# Fitting an antibody to a DUF5348 domain

A cysteine sits in a loop between two strands of the target, a DUF5348 domain-containing protein from Bacillota, with a histidine beside it and charged side chains nearby. The binder is an antibody Fv. Every structure and binding outcome here comes from computation, and none from experiment.

Target sequence: MMRRGVEMRYDSQQDRWVVVLGNREYGLHCGEYFQLLVGKTNIACRLELDSEWYVIMQDVRLNLKIQETYRVII

Starting design: VH: EVQLVQSGAEVKKPGSSVKVSCKASGGSFYDNDSSWVRQAPGQGLEWMGGYLPVVEKANYAQKFQGRVTITADESTSTAYMELSSLRSEDTAVYYCARNLEPDDEYSLRPNDAFGYWGQGTLVTVSS VL: DIQMTQSPSSLSASVGDRVTITCRASQSVRIDLNWYQQKPGKAPKLLIYDTSSLQSGVPSRFSGSGSGTDFTLTISSLQPEDFATYYCQQHLSSPRTFGQGTKLEIK

Predicted structure:
């Protein structure tokens, strides 16, 4: 069964969210847009950082949990 | 060792477009990601945008959004930057650049640590 | 955009001097800060990535330090070939931004 999108996870050594593309990882930047998969829904969002990592989804902030793995379409 | 070779200098009229190529050779070619940085005469460095061929995603500085297109041709290991609606203030040397290679397949590349640079392409926009 | 401001804009120094160049970010970039050297007519050359990691082939007289908003590039004993302009660059946020540069002249 193929899963939608790619994995996005936290890399504690670089303190940065990365996307997993095959056997490689690419670090994300603040201000970058992608789609976050929540259930069966794709939600456009922008990555940001203040005291915590978060995404802005339209007008809503979602703090990212560094223990969680998310699915995204970049 | 990765080497980046850019197309030659160009002279353009205002309102036209320019497309600069950047061919990679040597080293790893698993993806031909690119970043583009320009430098006006006597001025500093300005990041324009970048491109990840593996997911066909471009990211542009807002200043250039709508005028710049960055693409790649994986079969020739060549990246392209096209800038349209040229004005005299677009006169600059345009560099392609590439991140350092990771130590192994699971190591992260240093983000935008541009270890490889093309020789630069002078684009002169004159009326 | 995160603005990067370098100090000084230019300086002159003698061979053997210790040189310090600073870079200040308008907001925290944590340690996501690189240093480049550029000689006239040449492409920039990466010296230091992620604040303090020395790029392969770069002489050990170059070092970097700092975090957050304040960063320093140090040349411990200036050599004639170090005449150049130096740029800092942050990579936490898009767009990636460079400092305006510090021109180093050798007396």
């Amino acid at each position: 069964m193929m899963r939608r999108g790619v994995e996005m996870r936290y890399d504690s050594q670089q303190d940065r969210w990365v996307v997993v593309l095959g056997n490689r990882e690419y670090g994300l930047h603040c201000g970058e847009y992608f789609q976050l998969l929540v259930g069966k829904t794709n939600i456009a969002c922008r990555l940001e950082l203040d005291s915590e990592w978060y995404v802005i989804m339209q007008d809503v902030r979602l703090n990212l949990k560094i223990q969680e793995t998310y699915r995204v379409i970049i | 060792e990765v080497q980046l070779v850019q197309s030659g200098a160009e002279v353009k009229k205002p309102g036209s477009s320019v497309k600069v190529s950047c061919k990679a050779s040597g080293g790893s070619f698993y993806d031909n990601d690119s970043s583009w940085v320009r430098q006006a005469p006597g001025q500093g460095l300005e990041w324009m945008g970048g491109y990840l061929p593996v997911v066909e995603k471009a990211n542009y500085a807002q200043k250039f959004q709508g005028r710049v297109t960055i693409t790649a041709d994986e079969s020739t290991s060549t990246a392209y930057m096209e800038l349209s609606s040229l004005r005299s203030e677009d006169t600059a040397v345009y560099y392609c650049a590439r991140n350092l290679e990771p130590d192994d397949e699971y190591s992260l590349r240093p983000n935008d640590a541009f270890g490889y640079w093309g020789q630069g392409t002078l684009v002169t926009v004159s009326s | 955009d995160i603005q990067m401001t370098q100090s000084p804009s230019s300086l002159s120094a003698s061979v053997g001097d210790r040189v310090t160049i600073t870079c200040r970010a308008s907001q925290s970039v944590r340690i996501d800060l690189n240093w480049y050297q550029q000689k006239p007519g040449k492409a920039p050359k990466l010296l230091i990535y992620d604040t303090s990691s020395l790029q392969s082939g770069v002489p050990s007289r170059f070092s970097g330090s700092g975090s957050g908003t304040d960063f320093t590039l140090t040349i411990s004993s200036l050599q004639p070939e170090d005449f150049a302009t130096y740029y800092c660059q942050q990579h936490l946020s898009s767009p990636r931004t460079f400092g305006q540069g510090t021109k180093l002249e050798i007396k």

Binder residues carry HC (heavy chain) or LC (light chain), and unprefixed residues belong to the target. Numbering runs sequentially along each chain, not by an antibody scheme. Each variant is built on the running best, and its mutations carry forward only if it takes that place.

## The heavy chain along Arg24 to His29

Do HC p.Leu108Lys and HC p.Asp112Gln cost us anything in binding? No, predicted binding holds, and the starting design stays. In CDR-H3, the lysine trades leucine's contacts with Asp11 and Gln14 for Asn23 and Arg24, and adds a backbone hydrogen bond with Glu25. The glutamine hydrogen-bonds to His29 as aspartate did, so that bond seems not to need a charge.

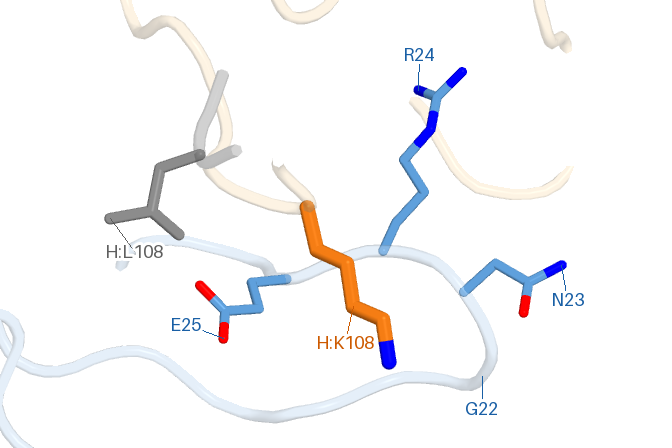
HC p.Leu108Lys near Gly22, Asn23, Arg24 and Glu25, with the old side chain gray (overlaid on the new pose), the new one orange and target residues blue. Dashes in these pictures mark polar contacts in a single prediction; some don't hold up in repeat predictions, and the text doesn't count them.

Do HC p.Asp31Thr and HC p.Asn111Pro leave binding unchanged? Yes, it is predicted to be about the same, and neither is kept. In CDR-H1, threonine only grazes Arg24, giving up aspartate's salt bridge there and its hydrogen bond to Tyr26. In CDR-H3, proline loses asparagine's contact with Arg16. A new backbone bond between HC Leu108 and Glu25 may compensate.

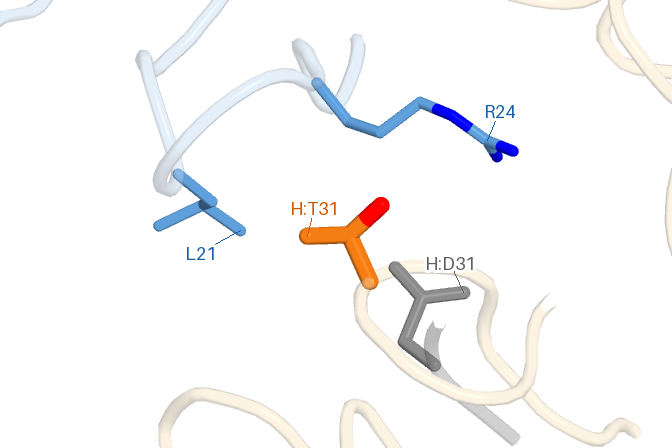
HC p.Asp31Thr near Leu21 and Arg24, with the old binder overlaid on the new pose.

## The light chain at Asp15, Arg16 and Cys30

What is expected of LC p.Arg30Asn relative to the running best? Binding is likely improved, and this variant becomes the running best. The CDR-L1 arginine lay against Asp15 and Leu49 and formed a salt bridge with Asp15. Asparagine's shorter, neutral amide hydrogen-bonds to Asp15 instead, while HC Pro102 gains contact with Arg24. The benefit may come from how the whole Fv settles.

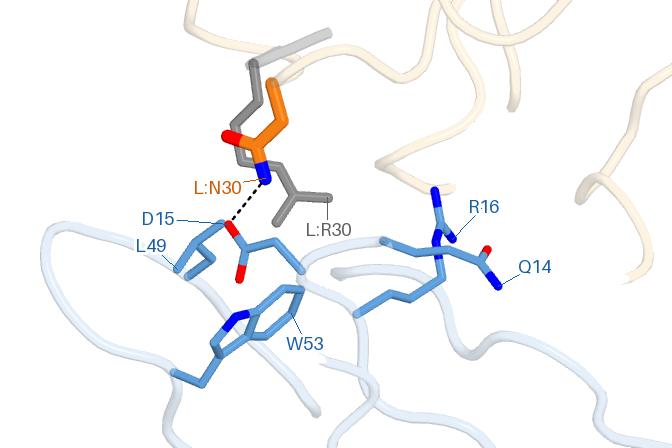
LC p.Arg30Asn among Gln14, Asp15, Arg16, Leu49 and Trp53.

Does LC p.Leu92Ile cost us anything in binding? Yes, the predicted loss is large, and leucine stays. This CDR-L3 residue keeps its backbone bond with Cys30 and its contact with Trp53, but no longer nestles against Cys30. CDR-H1 also loses packing against Arg24 and Tyr26. Isoleucine branches closer to the backbone than leucine, which probably fits this spot poorly.

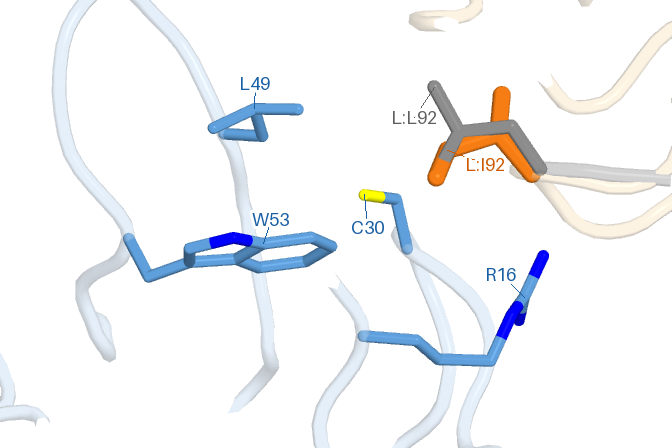
LC p.Leu92Ile with Arg16, Cys30, Leu49 and Trp53.

Does LC p.Asp32Ser leave binding unchanged? No, predicted binding goes up, and the serine joins the running best. A hydrogen bond to Arg16 replaces this CDR-L1 position's salt bridge. LC Asn30 gains packing and a bond to the backbone of Asp15, and LC Ile31 reaches Gln14, though HC Asp31 loses its bond to Tyr26. A small, neutral side chain may let the loop sit closer to the target.

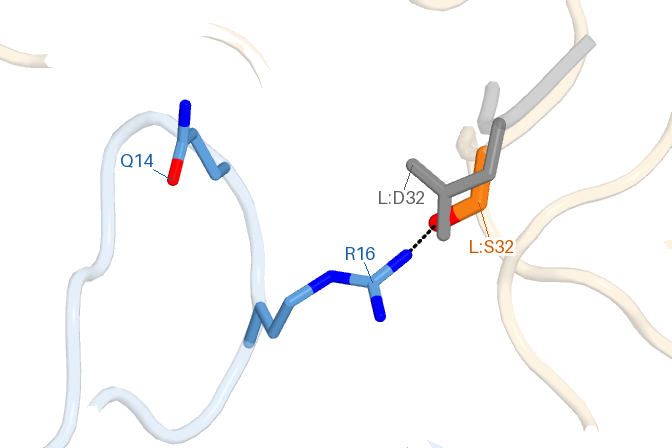
LC p.Asp32Ser beside Gln14 and Arg16.

## The heavy chain around Gln14 and Gly27

How is HC p.Arg109Glu expected to compare with the running best? Binding is likely much impaired, so arginine stays. The CDR-H3 arginine lay against Tyr26 and bonded to Gln14 through its own backbone. Glutamate loses both interactions and brings a negative charge close to Asp11. Repulsion plausibly disturbs the loop, as HC Asn111 also loses its hydrogen bonds to Gln14 and Gly27.

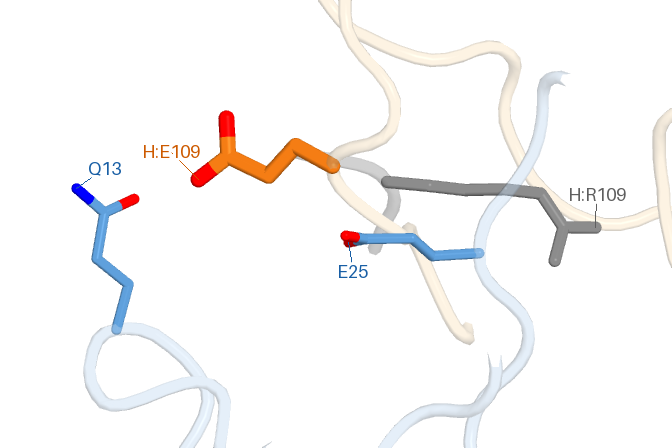
HC p.Arg109Glu near Gln13 and Glu25, with the old binder overlaid on the new pose.

Do HC p.Asn59Ile and HC p.Asn111Thr cost us anything in binding? Yes, predicted binding falls sharply, and both are dropped. HC position 59, in CDR-H2, only skims the target with either side chain. HC Asn111 touched Arg16 and bonded to Gln14 and the Gly27 backbone, whereas threonine holds no lasting contact. The salt bridge from LC Arg96 to Glu32 also goes. Neither mutation can be blamed alone, especially as an earlier variant tolerated proline at HC 111.

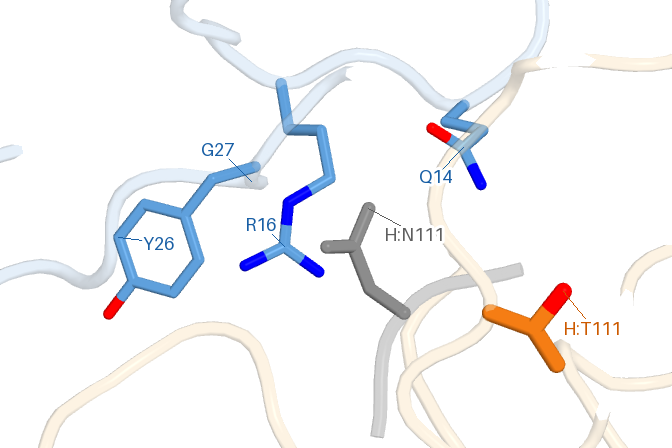
HC p.Asn111Thr with Gln14, Arg16, Tyr26 and Gly27.

## The light chain facing Gln14 and Arg16

Do LC p.Ile31His and LC p.Ser32Glu leave binding unchanged? No, predicted binding goes far down, and the running best stands. Histidine touches Gln14 as isoleucine did, but glutamate merely brushes Gln14 and Arg16, losing serine's hydrogen bond. HC Asp112 pairs with Arg16 instead, and HC Asn111 loses its bonds to Gln14 and Gly27. The two larger side chains may crowd this region.

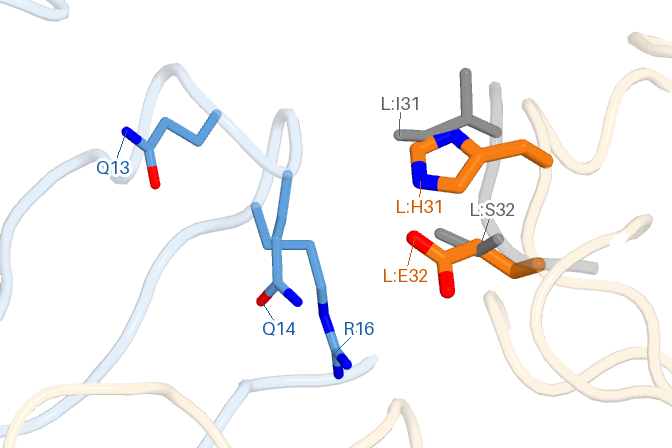
LC p.Ile31His and LC p.Ser32Glu facing Gln13, Gln14 and Arg16.

What outcome is expected for LC p.Ser32Gln with LC p.Leu92Val? Binding is likely far weaker than in the running best, and neither is adopted. Glutamine bonds to the Asp15 backbone in place of Arg16, and LC His91 loses its backbone bond to Arg16. Valine retains the backbone bond with Cys30 but lacks leucine's packing against Cys30 and Trp53. Its short, branched shape recalls isoleucine, though either mutation could drive the loss.

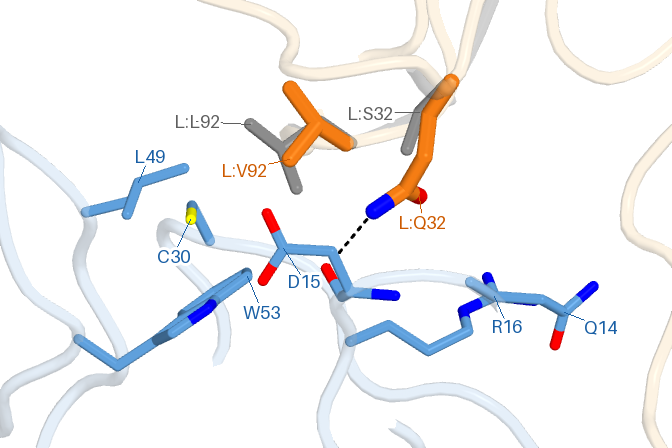
LC p.Ser32Gln and LC p.Leu92Val among Gln14, Asp15, Arg16, Cys30, Leu49 and Trp53.

Does LC p.Ser32Glu alone cost us anything in binding? Yes, predicted binding drops, though less than when it came with histidine, and serine stays. This time glutamate rests against Arg16 and forms a salt bridge, while HC Asn111 loses its bond to Gln14. Serine has now outdone both acids, suggesting that small size matters more here than matching Arg16's charge.

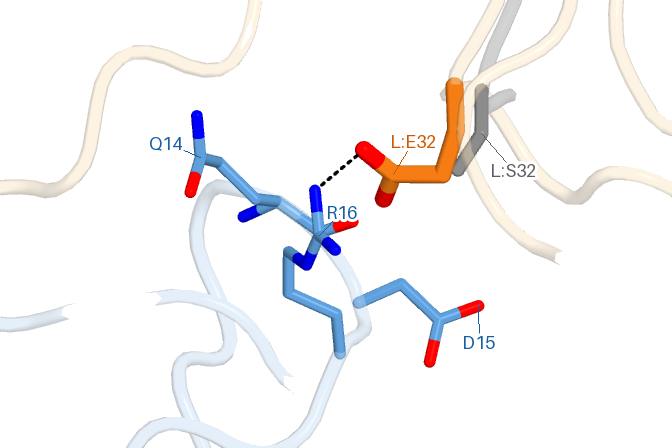
LC p.Ser32Glu beside Gln14, Asp15 and Arg16.

## Both chains across the site

Do HC p.Asp112His and LC p.Ser94Leu leave binding unchanged? No, predicted binding rises, and both enter the running best. Histidine exchanges aspartate's bond to His29 for packing against Tyr26 and Gly27 and a bond to the Gly27 backbone. In CDR-L3, leucine keeps serine's backbone bond with Cys30 and also covers His29 and Glu32. The pose shifts: HC Lys57 pairs with Glu32 and HC Asn32 meets Arg24, while HC Asn111 releases Gln14 and Gly27. Added packing may explain the gain, but this variant cannot divide the credit.

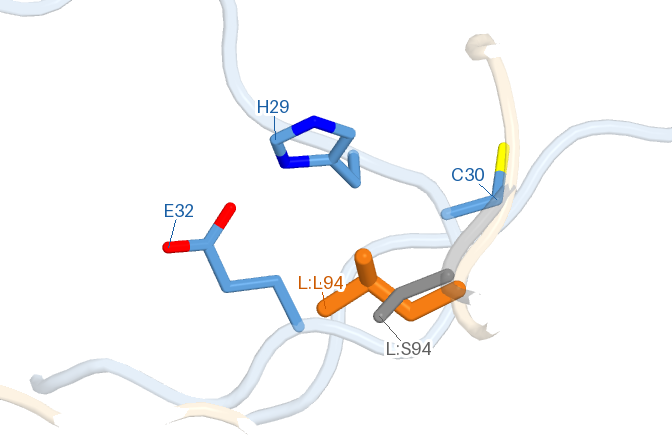
LC p.Ser94Leu with His29, Cys30 and Glu32.

How are LC p.Asn30Ile and LC p.His91Glu expected to fare against the running best? Binding is likely impaired, so both are set aside. Isoleucine touches Asp15 and Leu49, but its side chain cannot make asparagine's bond to the Asp15 backbone. In CDR-L3, glutamate turns histidine's side-chain bond to Arg16 into a salt bridge and also bonds to His29. Yet LC Ser32 and LC Leu92 lose their interactions with Arg16, which may outweigh those additions.

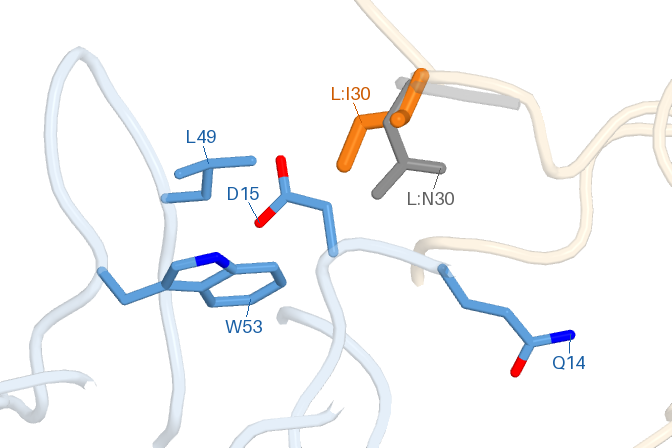
LC p.Asn30Ile near Gln14, Asp15, Leu49 and Trp53.

Does HC p.Arg109Ile cost us anything in binding? No, predicted binding holds, and the running best is retained. Arginine bonded to Gln13 in this pose, whereas isoleucine makes only glancing contact with Glu25. HC Pro110 loses some packing while HC His112 gains contact with His29. Positive charge appears dispensable here, consistent with the earlier glutamate suffering from repulsion.

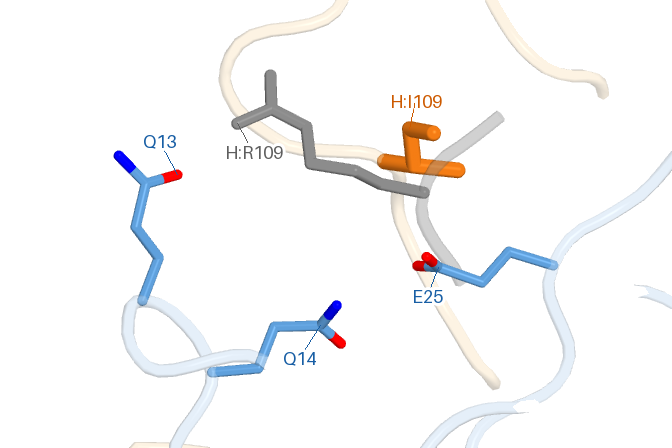
HC p.Arg109Ile near Gln13, Gln14 and Glu25.

Does HC p.Asn32Ser leave binding unchanged? Yes, the prediction is about level, and asparagine stays. In CDR-H1, serine hydrogen-bonds to Arg24 where asparagine leaned against it. Meanwhile HC Leu100 loses its backbone bond to Arg24 and HC His112 leaves Tyr26, so gains and losses may cancel.

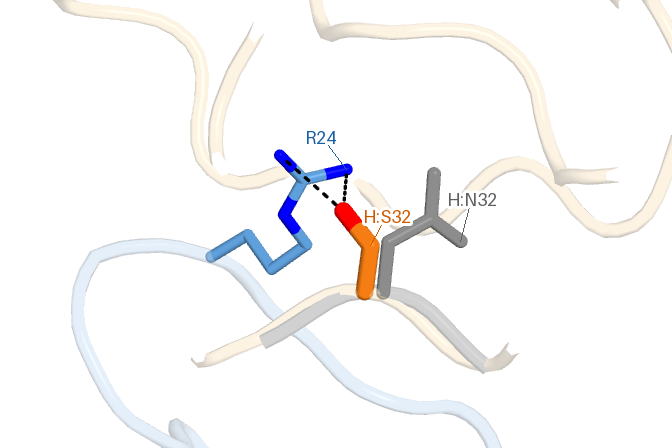
HC p.Asn32Ser beside Arg24.

What is expected of HC p.His112Leu relative to the running best? Binding is likely weaker, and histidine remains. Leucine touches Arg16, abandoning the packing against Tyr26 and Gly27 and the bond to the Gly27 backbone. Heavy-chain contacts with Leu21, the Asn23 backbone and Arg24 also rearrange or vanish. Aspartate, glutamine and histidine each made a hydrogen bond from this position, so it probably suits a polar side chain.

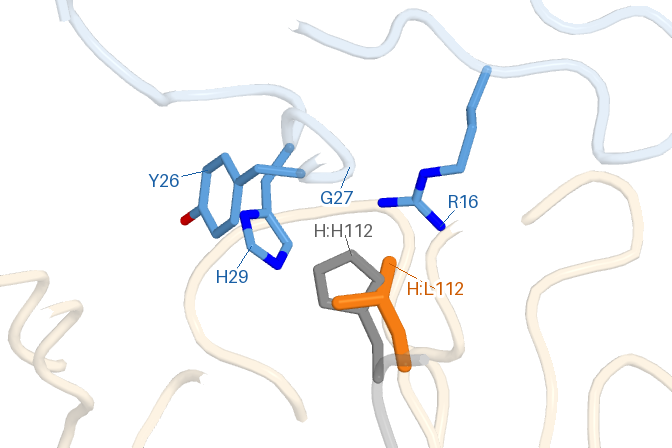
HC p.His112Leu among Arg16, Tyr26, Gly27 and His29.

Do LC p.Asn30Arg and LC p.Leu94Ser cost us anything in binding? Yes, predicted binding declines, and neither reversion is kept. Arginine restores the Asp15 salt bridge and Leu49 contact in place of asparagine's bond to the Asp15 backbone. Serine keeps the backbone bond with Cys30 but is too small to cover His29 and Glu32 as leucine did. HC Lys57 also loses its salt bridge with Glu32.

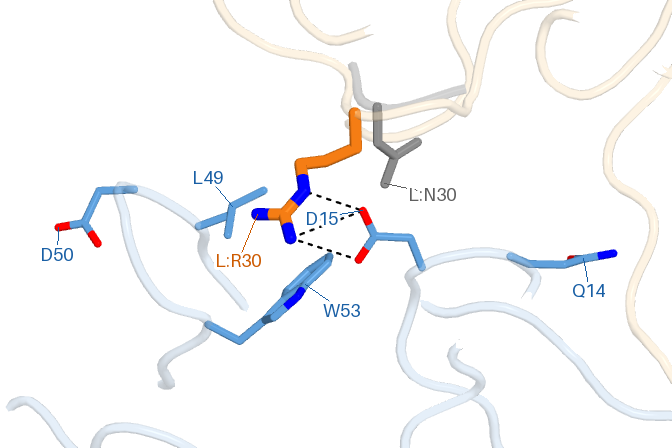
LC p.Asn30Arg with Gln14, Asp15, Leu49, Asp50 and Trp53.

Does LC p.Asn30Arg alone leave binding unchanged? Yes, predicted binding is comparable, and asparagine stays. Arginine again pairs with Asp15 and touches Leu49. Asparagine's earlier advantage therefore seems to depend on the surrounding design, for reasons the contacts do not reveal. Since the previous variant differs only at LC 94, its decline points to the loss of leucine.

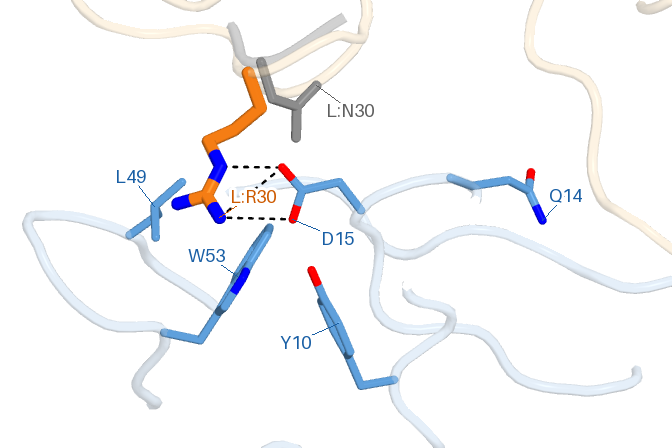
LC p.Asn30Arg with Tyr10, Gln14, Asp15, Leu49 and Trp53.

## The whole interface

The best design overall carries LC p.Arg30Asn, LC p.Asp32Ser, LC p.Ser94Leu and HC p.Asp112His. It is predicted to bind far better than the starting design, and its interface is modelled with confidence.

Final design: VH: EVQLVQSGAEVKKPGSSVKVSCKASGGSFYDNDSSWVRQAPGQGLEWMGGYLPVVEKANYAQKFQGRVTITADESTSTAYMELSSLRSEDTAVYYCARNLEPDDEYSLRPNHAFGYWGQGTLVTVSS VL: DIQMTQSPSSLSASVGDRVTITCRASQSVNISLNWYQQKPGKAPKLLIYDTSSLQSGVPSRFSGSGSGTDFTLTISSLQPEDFATYYCQQHLSLPRTFGQGTKLEIK

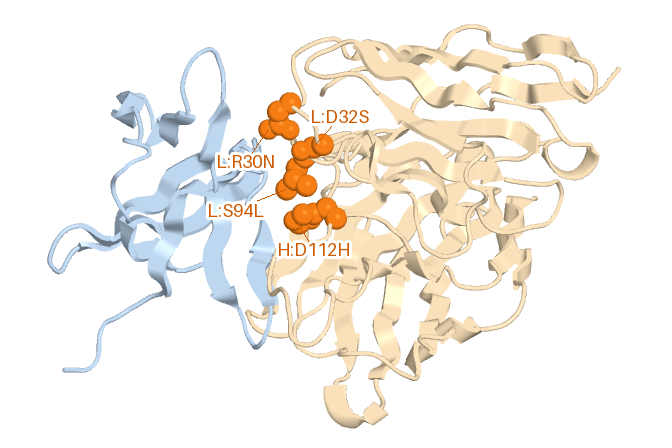
The final complex, with the target pale blue, the binder pale orange and side chains that differ from the start as orange spheres.

Around Cys30, the predictions favor backbone hydrogen bonds backed by well-shaped packing: leucine at LC 92 against Trp53 and Arg16, and leucine at LC 94 over His29 and Glu32. At Arg16 they favor a small, neutral serine at LC 32, alongside LC His91. Asp15 accepts either asparagine or arginine at LC 30 in the final setting.

On the heavy chain, they favor a hydrogen-bonding side chain at HC 112, with histidine against Tyr26 and Gly27. The final model also lays HC Pro110 along Glu25 to Gly27, sets the nonpolar HC Leu52, Val54 and Val55 against Tyr26, Leu21 and Ile74, and pairs HC Lys57 with Glu32 and HC Glu101 with Arg24, although none of these was varied. HC 32 and HC 109 allow some freedom.

The predictions disfavor negative charge at HC 109 near Asp11, branching next to the backbone at LC 92, acidic or long side chains at LC 32, serine at LC 94 and leucine at HC 112. On this target they reward close fit and neutral hydrogen bonds more consistently than added salt bridges.